# A minibinder against bacterial L-rhamnose mutarotase

The binder covers a patch of bacterial L-rhamnose mutarotase where a short hydrophobic loop runs between helical segments bearing charged side chains, with another helix alongside. All structures and binding outcomes here are computed predictions, not measurements.

Target sequence: MKRFAFKMYLKPGCEQEYAKRHAVIWPELKKMITEDQGVSNYSIFWDKETNLLFAYQECSKDTNSQDTTDVDPITQKWWDMMADIMDTHPDHSPVSVPLQELFHLD

Starting binder, 71 residues: SFNFSGMSDEEKIDRLFEILGEYGEYLDYDDLENLYNVLKRLQAKDDTIEVRHLLMAVEYYMKERLEEMAQ

Predicted complex (target, then binder):
Amino acid sequence: MKRFAFKMYLKPGCEQEYAKRHAVIWPELKKMITEDQGVSNYSIFWDKETNLLFAYQECSKDTNSQDTTDVDPITQKWWDMMADIMDTHPDHSPVSVPLQELFHLD
Amino acid sequence: SFNFSGMSDEEKIDRLFEILGEYGEYLDYDDLENLYNVLKRLQAKDDTIEVRHLLMAVEYYMKERLEEMAQ
């Protein structure tokens, strides 16, 4: 398992909407993330002070869920639906900055 | 089943997010079909991003329930 952490940029005032939409994550998207992409222990945290989103996930693959190479249609639909409340690239993938792991304890 | 009587369209959307977020995995097909019908009526009035989001969730849950019933 590889560990990935990254930050993303939420638009002002959208933290409740972000949480609300993820509480109703599409079941097919959930399967894609967990089964096809091999992601587990995926959490997204909001930093109220900076309005940043901090994400952590574990993955059986060398890439995380923010890898835009060969994106599946379900993930693309989710990006399109979320683009109004966060910063995205032109293809609607979230603007995402990897964080360096400095410490890990099992 | 869920009761939406007396709610504004905005209140219905908020309630649908609550129901699906808390119970979506556990709803049977009849409950999901009722939610689907409410969402289709909302969509006919105003096809918003929120309504489309909720429809995607309900439609997938309904597909899952049908597959479970067909075993």

The binder meets this surface with helices 1 and 3. Each mutant is made from, and compared with, the working design, meaning the best one so far.

## Around the target's hydrophobic loop

Predicted binding after F17→A/A57→V is sharply reduced. Binder F17, in helix 1, lies against target K20 and V24, while A57, in helix 3, grazes target V24, W26 and P27. The mutant cannot be placed reliably. Losing the aromatic ring is a plausible cause, but the two substitutions are not separated.

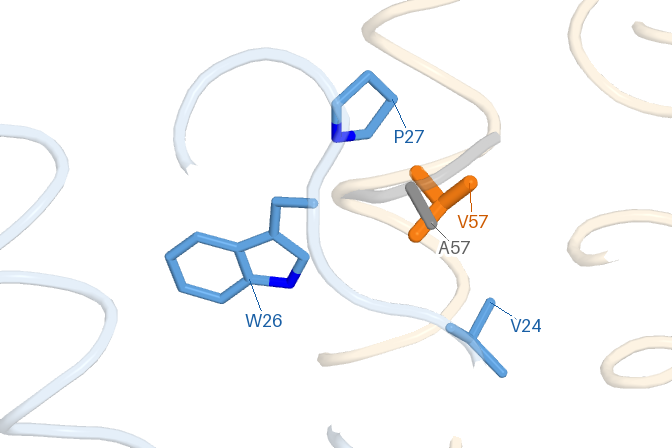
A57→V beside target V24, W26 and P27, with the old side chain gray, the new one orange and target residues blue. Only one of the repeated predictions is pictured each time, with dashes for its possible hydrogen bonds; a bond that most other predictions lack is treated as absent in the text.

Within the binder, L20→N/Y61→I/E64→K greatly decreases predicted affinity. Beforehand, L20 rests on target V24, Y61 covers target P27 and E64 just reaches that proline. No dependable complex emerges afterwards; a polar amide may be a poor partner for valine, though any of these substitutions could contribute.

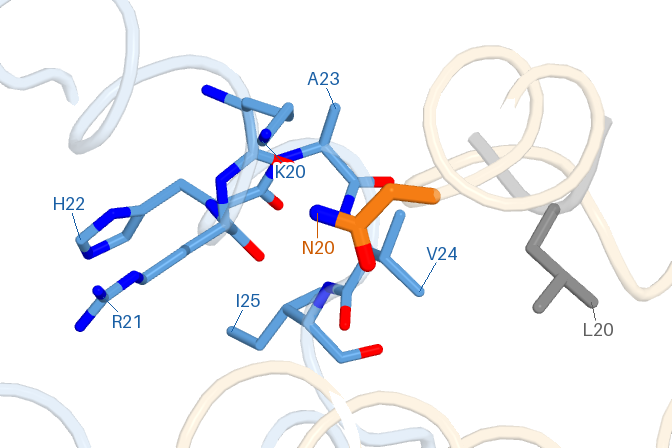
L20→N, laid onto the earlier design's pose, near target K20 through I25.

E10→K/L20→F/A57→Y likely favors complex formation, and this mutant becomes the working design. Binder Y57 spreads over target V24, I25, W26 and P27, a surface alanine hardly reaches. F20 keeps the contact with target V24, and position 10 has no lasting partner either way. Binder H53 gains target W26 but gives up packing with V24 and a hydrogen bond to the R21 backbone, and binder E25 loses its salt bridge to target K30. Broader hydrophobic coverage may outweigh those losses.

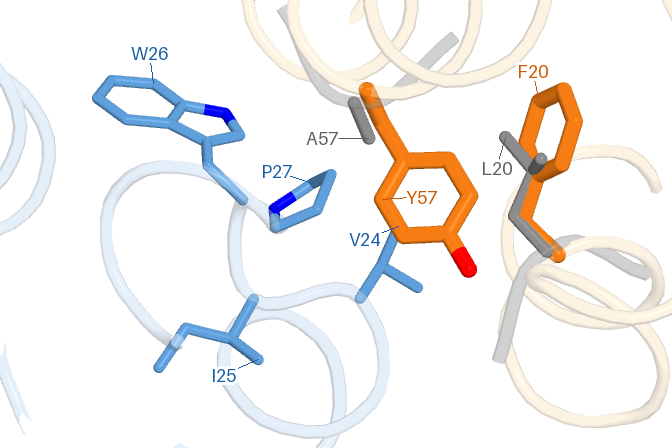
A57→Y and L20→F with target V24, I25, W26 and P27.

L16→I against the working design is a predicted tie, so L16 stays. Neither side chain at this helix 1 position makes steady contact with the target, and both are similar in size and hydrophobicity.

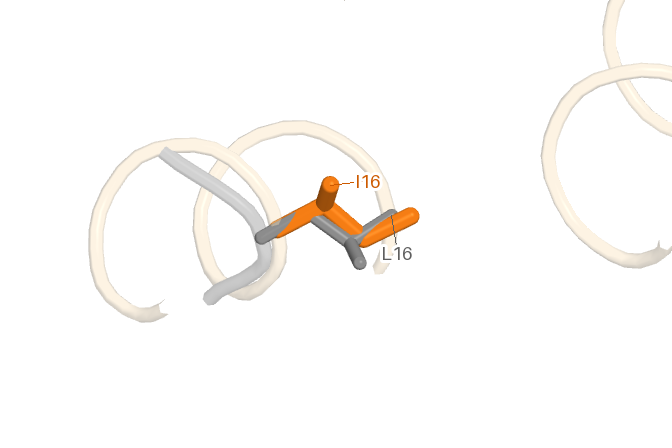
L16→I, with no target residue close enough to be drawn.

The binder is altered by F20→V/Y57→H/Y61→E, and its modelled grip is greatly loosened. The aromatic rings covering target V24 through P27 give way to smaller or more polar groups, and no reliable placement results. This nonpolar stretch probably offers little compensation for burying a glutamate.

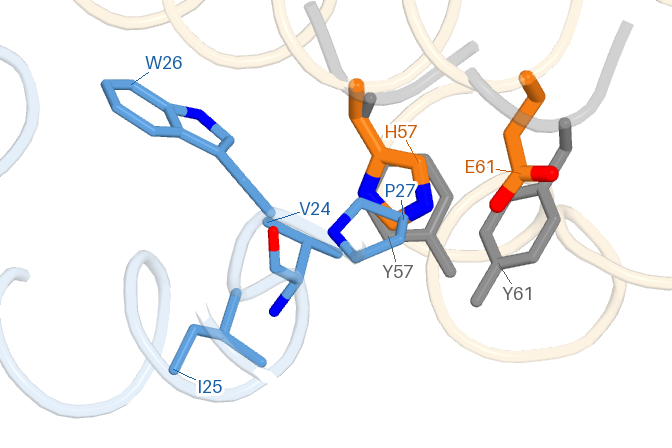
Y57→H and Y61→E with target V24, I25, W26 and P27.

Binding after L54→F/M56→L/Y57→W is predicted to fall steeply. In the working design, L54 skims target V24, M56 meets target W26 and Y57 spans the loop. The larger rings might crowd the interface, but the mutant's position is too uncertain to tell.

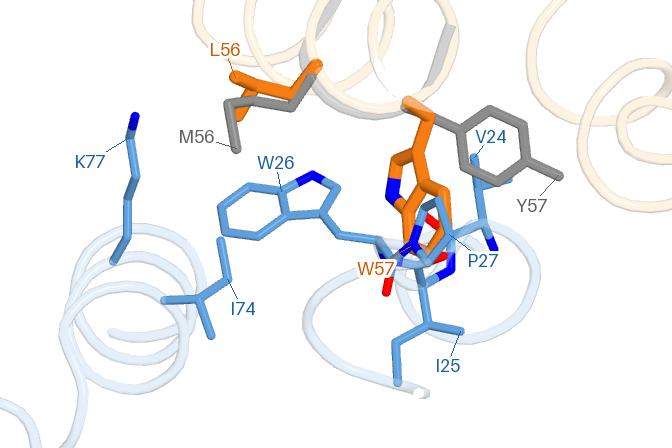
Y57→W and M56→L, laid onto the earlier design's pose, near target V24 through P27, I74 and K77.

## The loop and its neighboring helices

The F17→M substitution alone greatly decreases computed affinity. Binder F17 lies against target K20 and V24, whereas the methionine mutant has no convincing bound arrangement. Hydrophobicity seems insufficient here: a flat, rigid ring may suit the valine and the lysine's aliphatic stem better than a flexible chain.

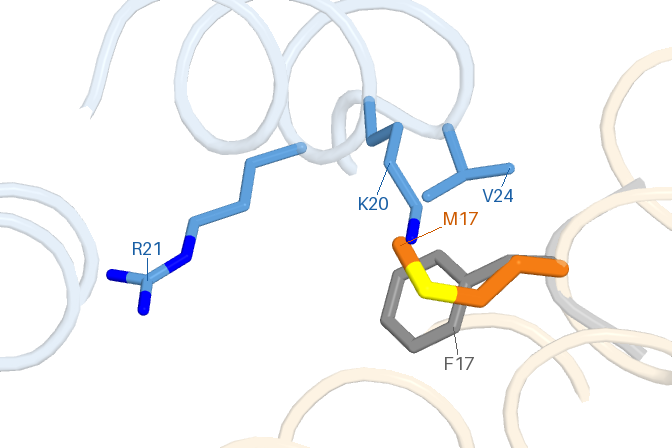
F17→M with target K20, R21 and V24.

H53→L is expected to strongly disfavor complex formation. Binder H53, in helix 3, nestles among target R21, W26, W78 and M81, with a hydrogen bond to the V24 backbone and another from its own backbone to W26. The mutant finds no trustworthy placement. Leucine lacks both the ring and side-chain hydrogen bonding, and either loss could matter.

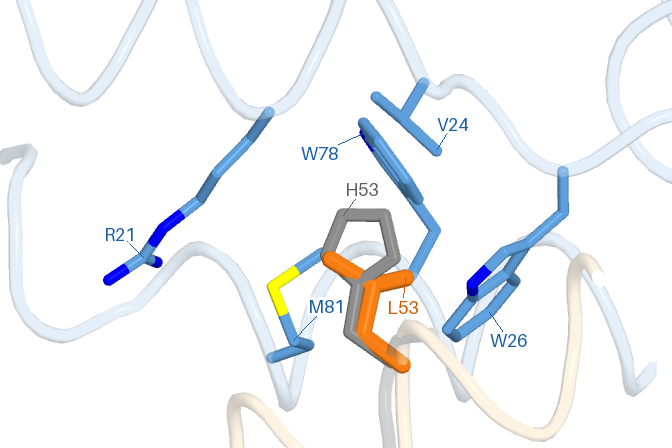
H53→L, laid onto the earlier design's pose, among target R21, V24, W26, W78 and M81.

Comparing I49→E/Y57→W/Y60→I with the working design gives the latter a large predicted advantage. Along helix 3, I49 normally meets target M81, Y57 the loop, and Y60 target P27 and E28; the new contacts cannot be established. Tryptophan at 57 again accompanies a large loss, but again not in isolation.

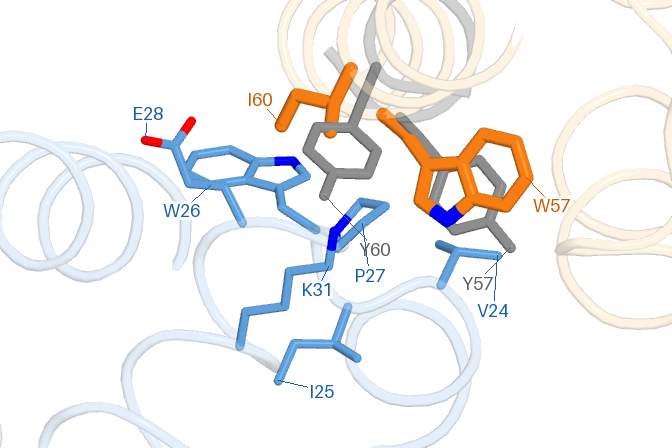
Y57→W and Y60→I with target V24 through E28 and K31.

With I49→V/Y57→A, the binder's modelled grip stays about as it was, and the mutant is not carried forward. V49 now only brushes target M81, A57 scarcely reaches the loop, and binder H53 loses its packing against target W26. The thinner contacts do not explain the tie, which cautions against crediting Y57 alone for the earlier gain.

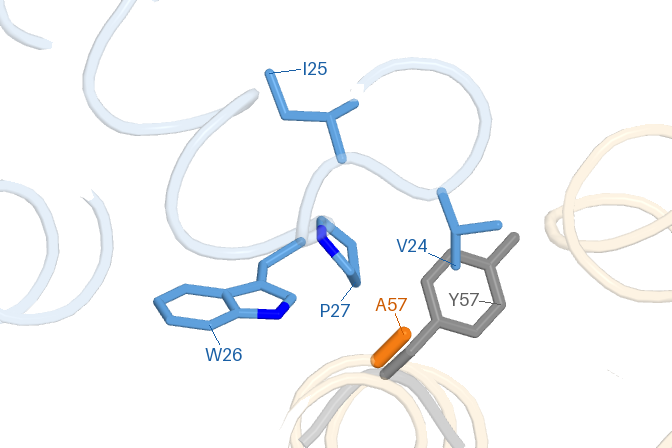
Y57→A with target V24, I25, W26 and P27.

## The rim of the site

Predicted binding after E50→Q is improved, and Q50 joins the working design. Binder E50, in helix 3, sits close to the like charge of target E17. Glutamine has similar reach without the charge and hydrogen-bonds to that residue, apparently turning repulsion into attraction. Binder I49 also gains target D84, while H53 loses packing with target W26 and M81.

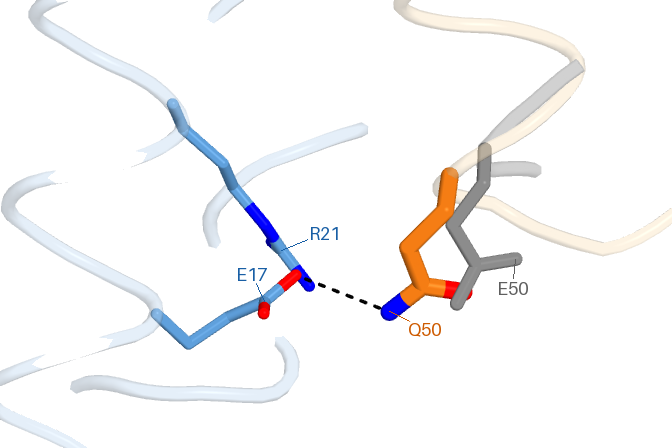
E50→Q with target E17 and R21.

Within the binder, R52→L/Y60→L decreases expected affinity. L52 settles against target M81, which arginine only grazes. L60 keeps target P27 and E28 and adds W26, but lacks the hydrogen bond that Y60 makes to target K31 in this working design. Elsewhere, binder E25 recovers its salt bridge to target K30, and Y57 trades target P27 for I25. Losing the tyrosine at 60 may cost more than the new contacts return.

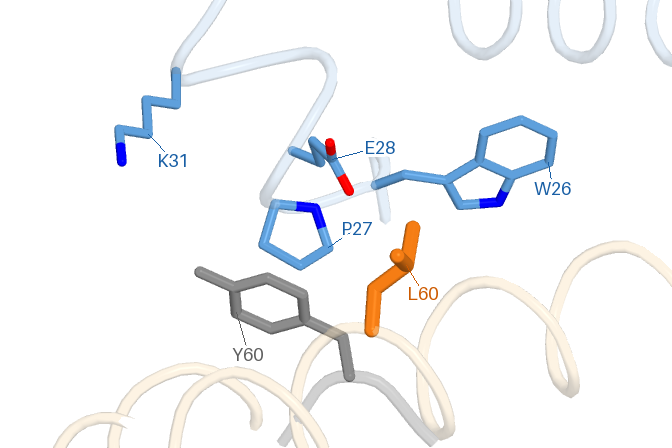
Y60→L with target W26, P27, E28 and K31.

G21→A is predicted to favor complex formation and is carried forward. Glycine in binder helix 1 is barely within reach of target A23 and V24, while the added methyl group sits against A23. It probably fills a small gap, and alanine may also steady the helix.

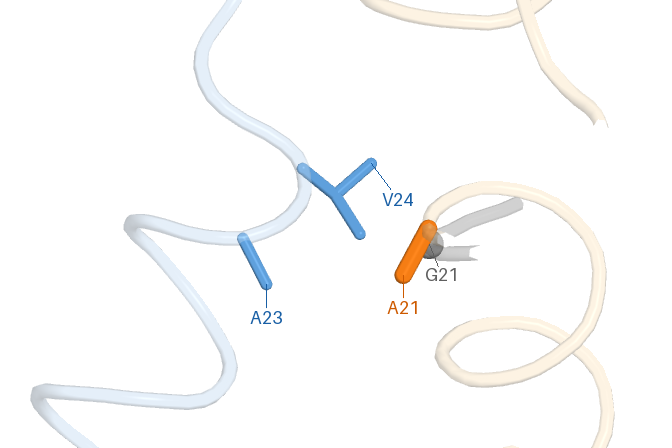
G21→A with target A23 and V24.

## Helices 1 and 3 across the site

For I49→P/M56→Y against the working design, the predicted advantage goes to the working design. Binder P49 keeps target D84 but loses M81. Y56 retains methionine's contact with target W26, reaches K77 and hydrogen-bonds to E28, while binder F17 gains target R21 and H53 regains target W26. The proline may offset these additions by shedding contact or disturbing helix 3.

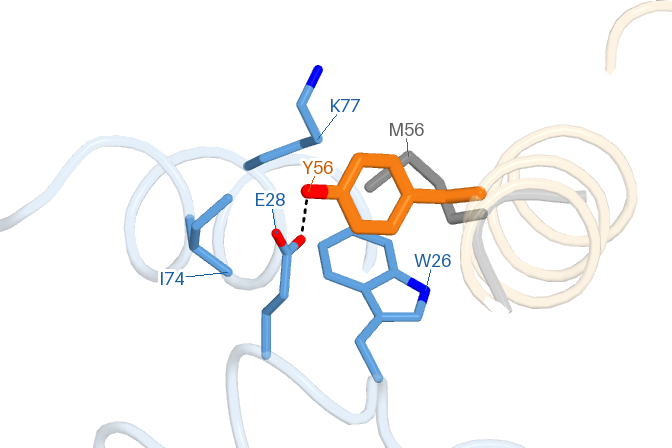
M56→Y with target W26, E28, I74 and K77.

Altering the binder by V38→T/I49→P greatly loosens its predicted grip. Position 38, in helix 2, has no steady target contact before or after. P49 only skims target M81 and D84, both well contacted by isoleucine, and binder Y60 loses target E28, although F17 gains target R21. Proline is again suspect, but threonine could also affect the binder's fold.

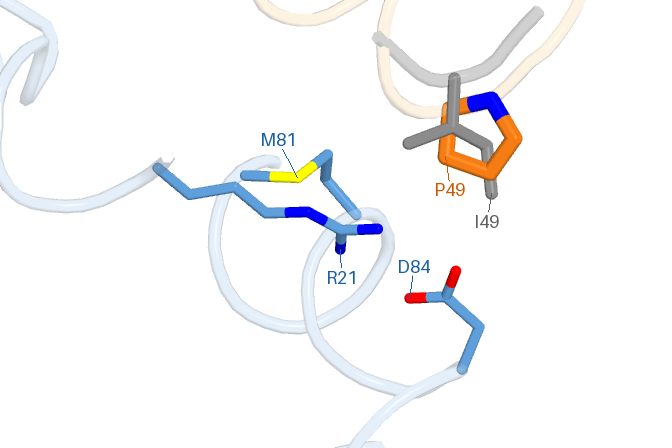
I49→P with target R21, M81 and D84.

Computed binding after F17→Y/M56→Y is improved, and both substitutions enter the working design. Binder Y17 keeps a ring on target K20 and V24 and adds R21. Y56 extends beyond target W26 to E28, I74 and K77, hydrogen-bonding to E28, and binder H53 again leans on target W26. Tyrosine plausibly suits these mixed nonpolar and charged surfaces, though neither substitution is tested alone.

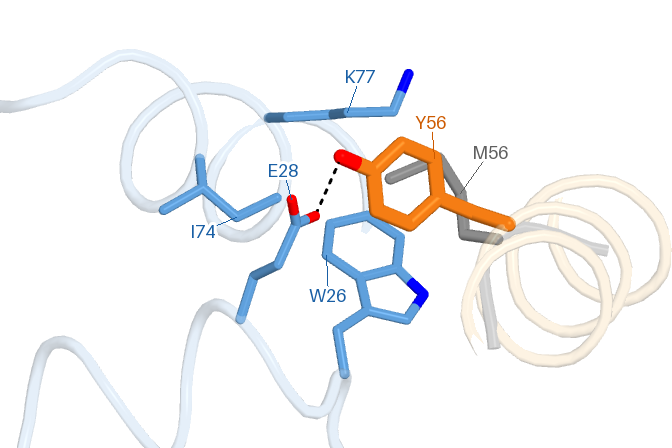
M56→Y with target W26, E28, I74 and K77.

The Y17→F/Y57→A change sharply decreases predicted affinity. Binder F17 touches the same target residues as Y17, but A57 largely uncovers the loop. Binder H53 loses packing with target W26 and M81 while gaining a hydrogen bond to the R21 backbone, and Y56 loses packing with target E28. Since A57 is tolerated in an earlier mutant, the value of Y57 may depend on its neighbors, or the Y17 hydroxyl may matter more than the contacts show.

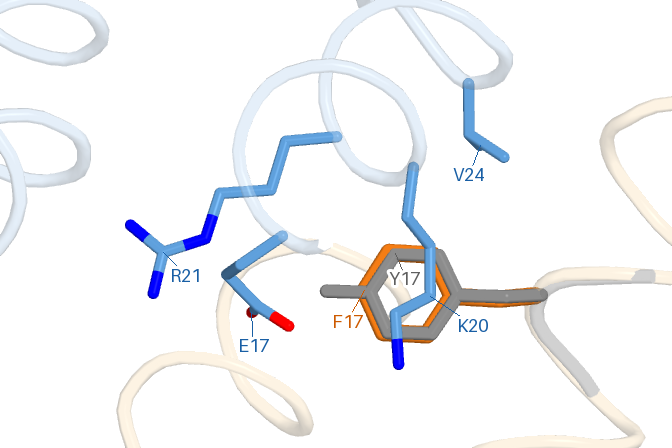
Y17→F with target E17, K20, R21 and V24.

Y56→N/Y57→I is predicted to strongly disfavor complex formation. Binder N56 retains only target W26, and I57 only target V24 and W26. In helix 1, F20 also loses target V24 and A21 loses target A23, suggesting that smaller side chains on helix 3 unsettle the wider interface.

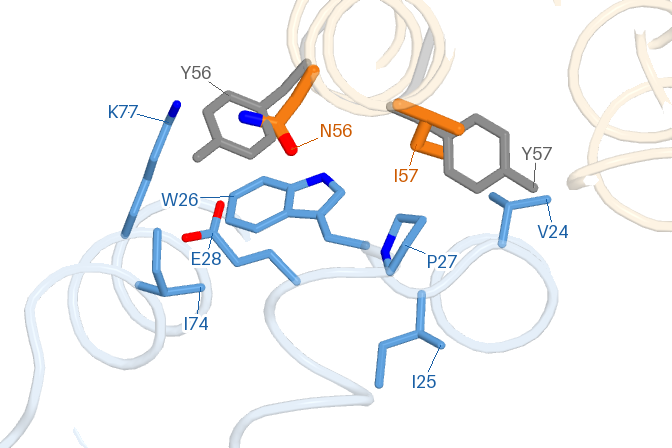
Y57→I and Y56→N with target V24 through E28, I74 and K77.

## The whole interface

The best design carries E10→K/F17→Y/L20→F/G21→A/E50→Q/M56→Y/A57→Y. Its interface is modelled with confidence, and its predicted binding is far better than that of the starting binder.

Final sequence: SFNFSGMSDKEKIDRLYEIFAEYGEYLDYDDLENLYNVLKRLQAKDDTIQVRHLLYYVEYYMKERLEEMAQ

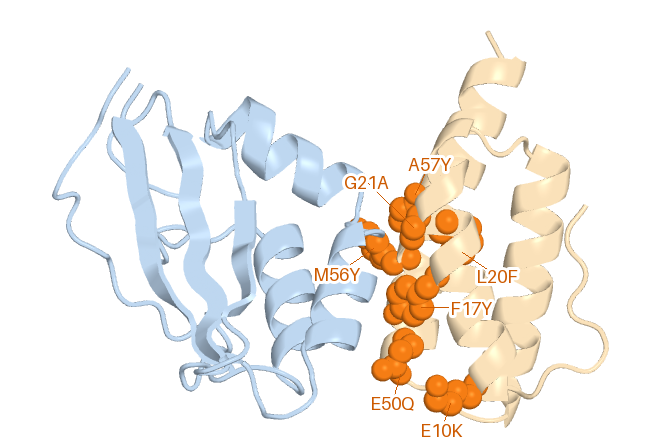
The final complex, with the target pale blue, the binder pale orange and side chains that differ from the start as orange spheres.

The predictions favor aromatic cover over target V24 through P27, together with binder H53, whose ring both packs and hydrogen-bonds to the loop backbone. On helix 1 they favor a ring at 17 and alanine over glycine at 21; the best design also has F20 against target V24 and D14 paired with target K20. On helix 3 they favor neutral glutamine at 50 opposite target E17. Combined substitutions suggest, less directly, a branched hydrophobic residue at 49 and tyrosines at 56, 57, 60 and 61, although the need for Y57 varies with context.

The predictions disfavor methionine at binder position 17, leucine at 53 and a negative charge at 50. Proline at 49, tryptophan at 57 and shrinking several loop-facing rings at once also accompany weaker predicted binding.